# Mutating a minibinder against a Bacillales thiol:disulfide oxidoreductase

The target is a thiol:disulfide oxidoreductase from Bacillales, possibly a single domain of it.

Target sequence: MKRWVLLTVLIGMVAWVMYDTFREQEDSYVIIDQGEEADEDFETGLSPGDQAPNFELETMSGETIRLSDYRGERVILNFWATWCPPCRAEMPDMQEIHEDADADVEIIAVNTTNSETSIENVEEFVDELQLTFPIPLDTSAEVANEYLVQVMPTTYFIDREGRVDRVAYGALNHDLFLQRVEEME

Starting binder: SPAMLLALLAEAIEIVATGSKDKPRIRRLLRLTREEIERVRREIRMRKVEFRKHGGPKRVRIRRAIRFAKRQLATLEMLEEIVIILLNQ

Here is the predicted structure of the unmutated complex.
């Protein structure tokens, strides 16, 4: 019995390693001409379970950010402005999460650029707080409008399939951010 | 590496299947398993350093590599326990 139990476990471990390695290799290649509906979900919206609307924005450094590039990752999607004191208050907590690889979540911090007096205010804010997570600039308000952002900050928690898990209004702290992330899949 | 992990598992399977009580062989397997554990731990640390150098979507690939390495590490730690059991028979 003891030998047969050990053999069964070891063979199962081999099978697991082979499966895991095969799965990892398949995930390493992205083809630009994949169908637009590779996912199982057809309904786009902002309610829990809906596919979060995709967007494409540029950061201050010129990098292009697409929500759809984050499939497989949990996402904290945050909408903020420099004139928003509670937005400023939560930035250090988001920065701490961003620097922690073990938090297993990615941060996208969309600046409502149409509401800013100047882009220089955003640059100064980012530099002062030493922020390194992506800050896409919503200069046209198109993304903020699509996400129905009326309160600053607004935070959407998006699961690994790109679906909305929940929305939070108002500032969060480090532990509450992570609690919300852990509550989703 | 998955190839090294599979090689270590294959050695453990042969020891168990043949009923071998060759303690020098089992100790060698334990040493090699522990060496691979440490190599994978170093890989994870290196990738965490690289992770901090990037913002945006490039981090997605690095995070996936870290998760993959952590799964390998968990399997290696299970193998280490099994090899310790074999050694103490």

All structures and effects on binding here were computed from a model of the interface, not measured.

## The helix surfaces and their margins

The first step combined binder mutations A7K, H54K and V60I, and predicted binding was unchanged. Position 7 in helix 1 had no stable contact with either side chain, and loop position 54 only grazed target H98. In helix 3, isoleucine lay against target Y70 and E73, as valine had. The starting design remained the template.

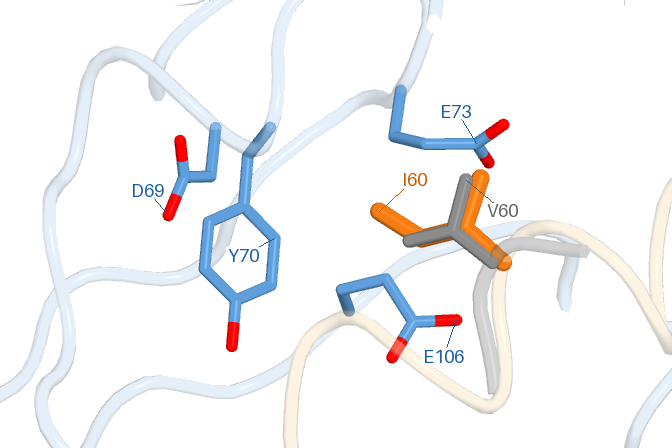
V60I beside target Y70 and E73, with the old side chain gray, the new one orange and target residues blue. Dashes in these pictures mark polar contacts in a single prediction; the text counts only contacts that most of the models share.

I82V, in helix 3, also came out level in the prediction and was not kept. Valine still reached target L10, suggesting that this hydrophobic contact could spare a methyl group.

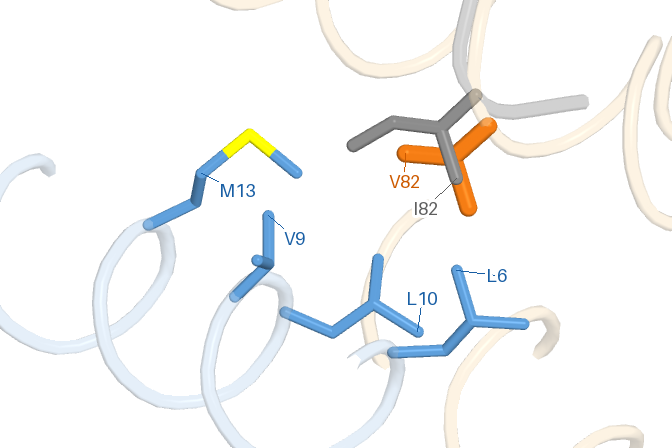
I82V with target L6, V9, L10 and M13.

Together, L9V, H54Q and L79M made no difference to predicted binding. In helix 1, V9 kept leucine's contacts with target M13 and V14 and added L10. Position 54 still only brushed target H98, as position 79 in helix 3 did L10 and M13. Exchanging similar hydrophobic side chains seemed tolerated, but the template stayed as it was.

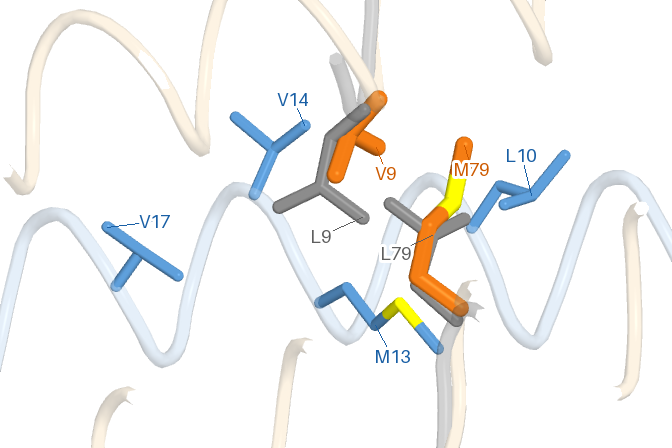
L9V and L79M with target L10, M13, V14 and V17.

With Q89R, at the binder's C-terminus, predicted binding held steady. Glutamine had skimmed target K2 and L6, while arginine found no lasting partner. There was probably little to lose here, and the mutation was dropped.

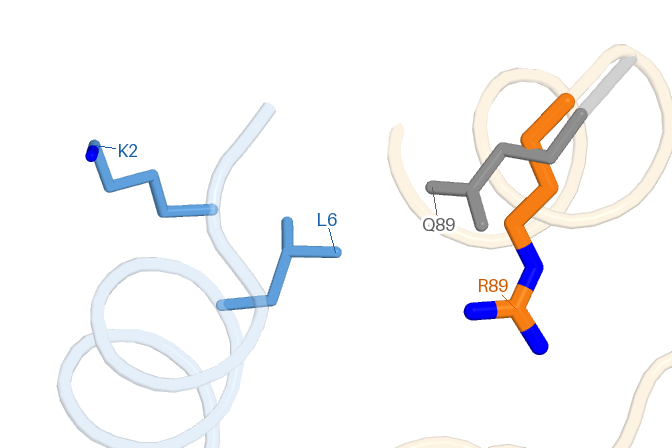
Q89R with target K2 and L6.

A17E left predicted binding where it was and was set aside too. In helix 1, A17 had made a backbone hydrogen bond to target R3. Glutamate lost it and merely grazed target L7, forming no salt bridge despite the nearby arginine.

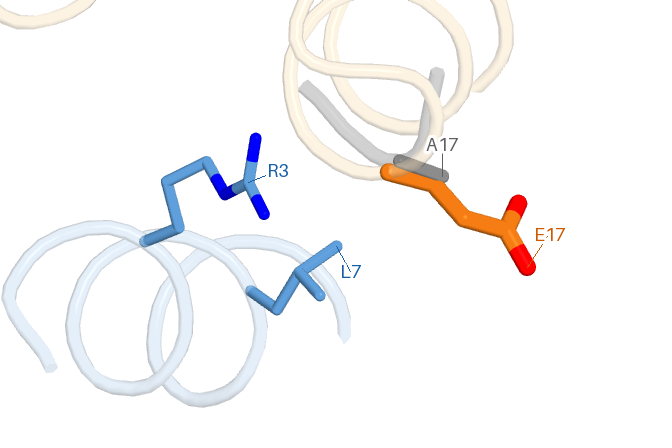
A17E with target R3 and L7.

## The loop after helix 2 and the third helix

The next step brought together G55V, P57K and V60I, and came out far ahead in the prediction. In the loop, G55 had only brushed target E63, H98 and T132, whereas valine supplied a nonpolar side chain that rested on target P134. At the start of helix 3, the glancing contacts of P57 gave way to a lysine that lay along target D69 and formed a salt bridge with it, although close to the like charge of target R66. I60 kept the contacts with target Y70 and E73. Elsewhere, binder K48 settled against target A101, and binder R59 against target E106.

Because V60I had appeared in a neutral combination earlier, the new contacts at 55 and 57 were the likelier explanation, but no mutation was tested alone. This design became the template.

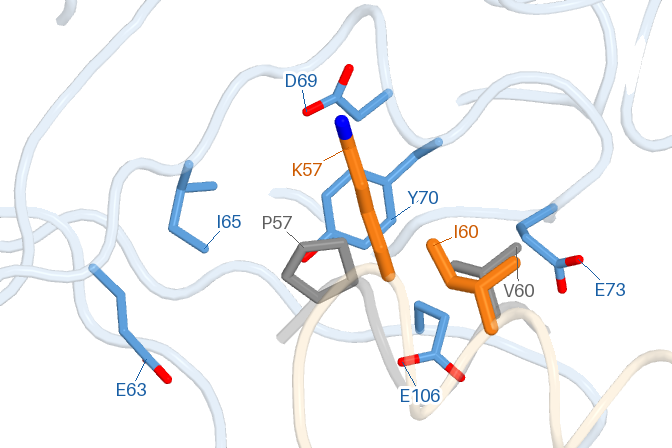
V60I and P57K with target E63, I65, D69, Y70, E73 and E106.

Predicted binding was unchanged by A69L, which was not retained. Neither side chain at this helix 3 position made a steady contact with the target.

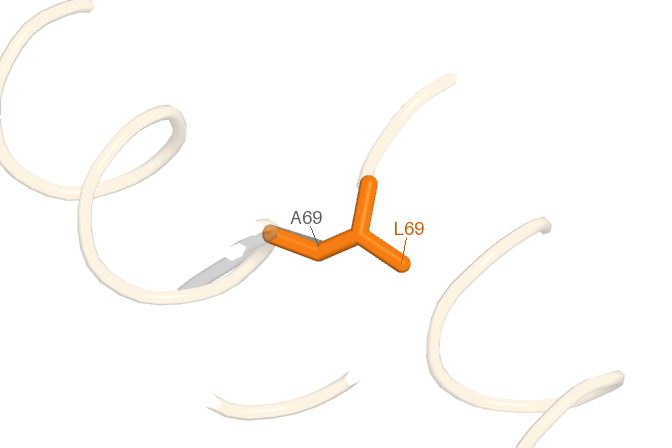
A69L, with no target residue near enough to be drawn.

F68Y neither improved nor reduced predicted binding. In helix 3, tyrosine covered target D20, T21 and E24 as phenylalanine had, and added a hydrogen bond to T21. An exposed hydrogen bond may bring little when it only replaces one to water. The template kept F68.

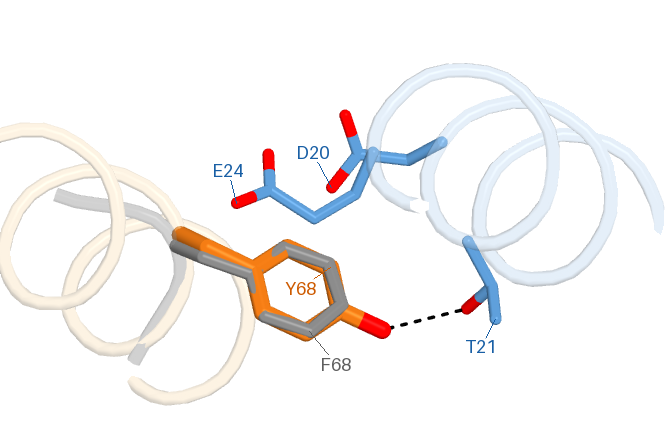
F68Y with target D20, T21 and E24.

## The first two helices and the loop

F51L improved predicted binding, by a clear but smaller margin than the triple mutation. Leucine, in helix 2, sat against target A101 just as phenylalanine had. Meanwhile binder R59 lost a hydrogen bond to target H98, binder R63 lost one to the backbone of target V105, and binder T75 left target M13. The smaller side chain may have fitted better, but the contacts did not explain the gain. L51 joined the template.

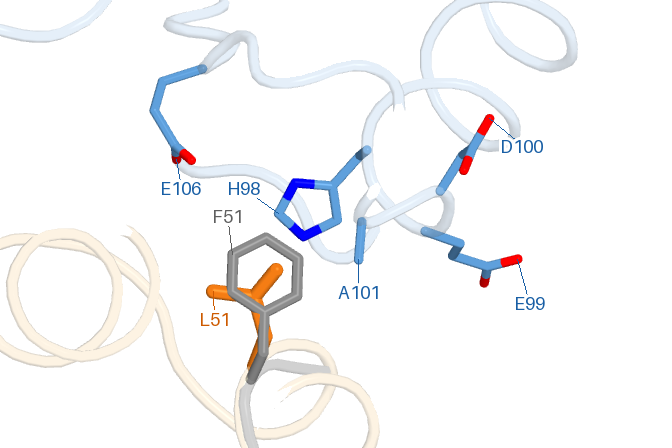
F51L with target H98, E99, D100, A101 and E106.

V16Q finished even with the template in the prediction and was not adopted. In helix 1, glutamine lay against target R3, L6 and L7 like valine, and hydrogen-bonded to the backbone of R3. Its methylene groups plausibly stood in for valine's nonpolar surface.

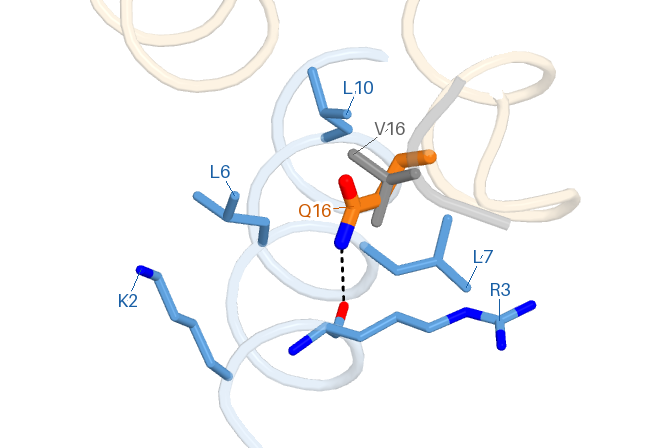
V16Q with target K2, R3, L6, L7 and L10.

G56K sharply reduced predicted binding. The loop glycine had only grazed target Y70, and lysine only grazed target E63, but the neighbors changed: binder V55 lost its hold on target P134. Farther away, binder I13 lost target L7. Glycine allows backbone angles that other residues resist, so it may have shaped the turn that positioned V55. The template kept G56.

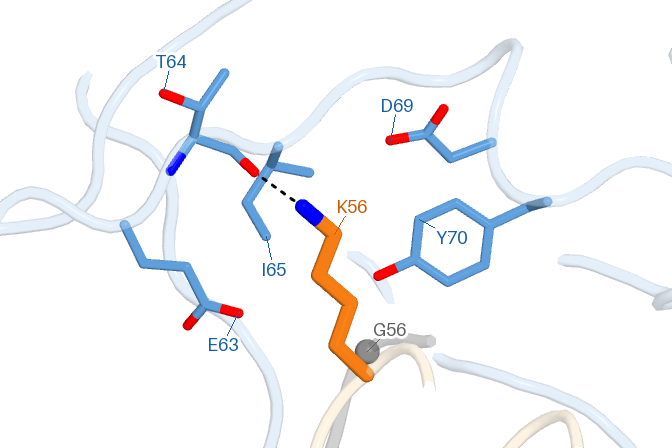
G56K with target E63, T64, I65, D69 and Y70.

M46R had no effect on predicted binding and was left out. This helix 2 position had no stable target contact before or after.

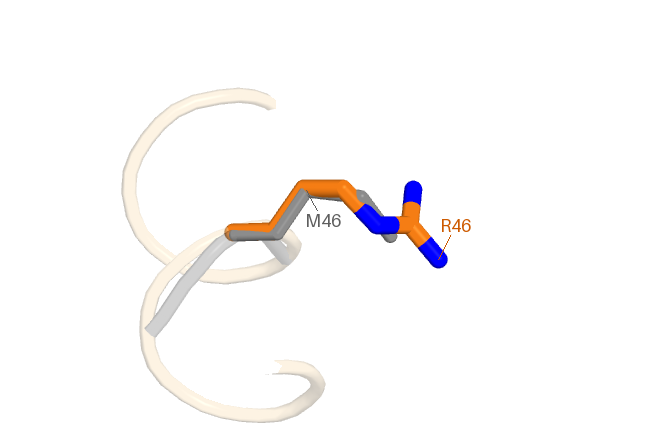
M46R, with no target residue in drawing range.

The combination of L9K, L51F and R52K fell far behind in the prediction. L9 had lain against target M13 and V14, but lysine instead met target W16 and formed a salt bridge with D20. The binder shifted, and its P2, L5 and L6 lost contacts with target T21, V17 and V14, respectively. F51 still touched target A101, while K52 lost arginine's hydrogen bond to the backbone of target E99.

A charge on the hydrophobic face of helix 1 plausibly drove the shift. However, the step also undid the favorable F51L and removed a hydrogen bond, so the loss could not be assigned to one mutation. None was carried forward.

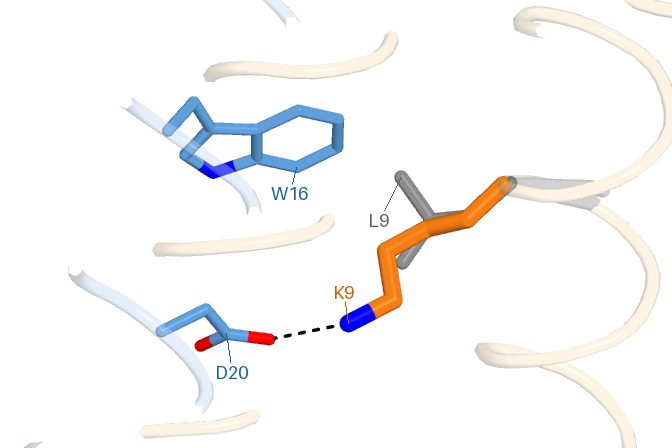
L9K with target W16 and D20, the old binder overlaid on the new pose.

## Helix 3 and the target's acidic residues

Predicted binding was greatly reduced by R59H. Arginine had formed a salt bridge with target E106 and a hydrogen bond to the backbone of target H98. Histidine still touched both residues, but offered only a hydrogen bond to E106. Being shorter and mostly uncharged, it probably could not do both of arginine's jobs. A new salt bridge between binder R64 and target E73 did not compensate, and R59 stayed.

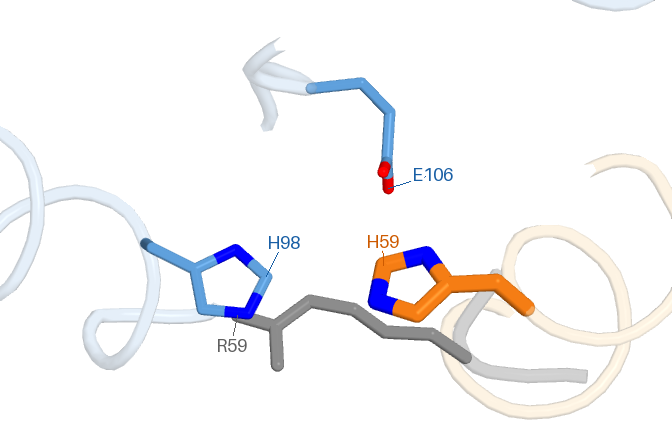
R59H with target H98 and E106.

I37K, F68R and A69L together left predicted binding unchanged. Position 37 in helix 2 and position 69 remained without stable contacts. R68 gave up phenylalanine's contacts with target D20 and T21 and formed a salt bridge with E24, while binder R71 lost its own bridge to E24. One arginine seemed simply to have replaced another, and the template stood.

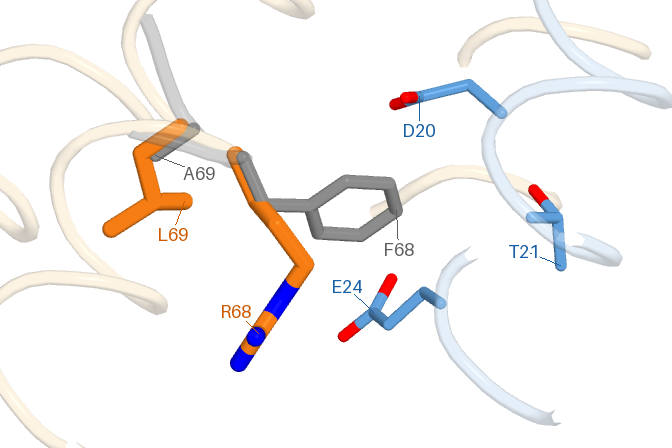
F68R and A69L with target D20, T21 and E24.

## What this target wants from a binder

The best design carried F51L, G55V, P57K and V60I. It came out far ahead of the start in the prediction, with a confidently modelled interface.

Final binder: SPAMLLALLAEAIEIVATGSKDKPRIRRLLRLTREEIERVRREIRMRKVELRKHVGKKRIRIRRAIRFAKRQLATLEMLEEIVIILLNQ

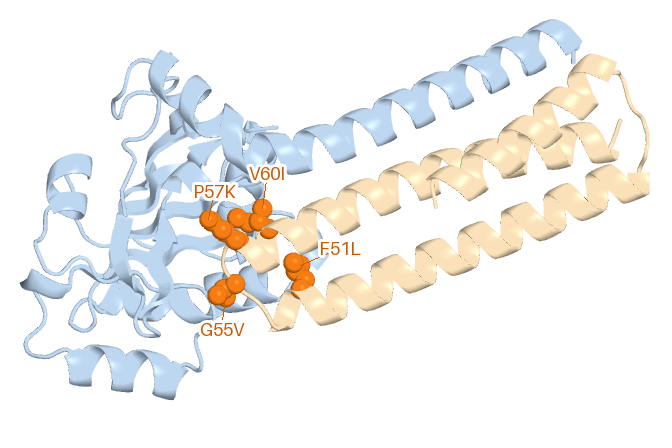
The final complex, with the target pale blue, the binder pale orange and side chains that differ from the start as orange spheres.

Against the target's hydrophobic N-terminal helix, the predictions favor a largely nonpolar face, supplied by binder L5, L6, L9, A12, I13, V16, M78 and I82. Conservative swaps and glutamine at 16 were tolerated, whereas lysine at 9 was part of a large predicted loss.

Against the target's acidic residues, they favor long, positively charged side chains, with the best evidence for binder R59 facing target E106. Binder K48, R63, R67, K70 and R71 also formed salt bridges but were never mutated. Around the loop, the favored arrangement was leucine at 51 against target A101, valine at 55 against P134, glycine at 56, lysine at 57 against D69 and isoleucine at 60 against Y70, with 55, 57 and 60 supported only as a group.

The predictions argue against lysine at 56, histidine at 59 and a return to phenylalanine at 51. Mutating positions away from the target, or adding a polar contact at 68, brought no predicted gain.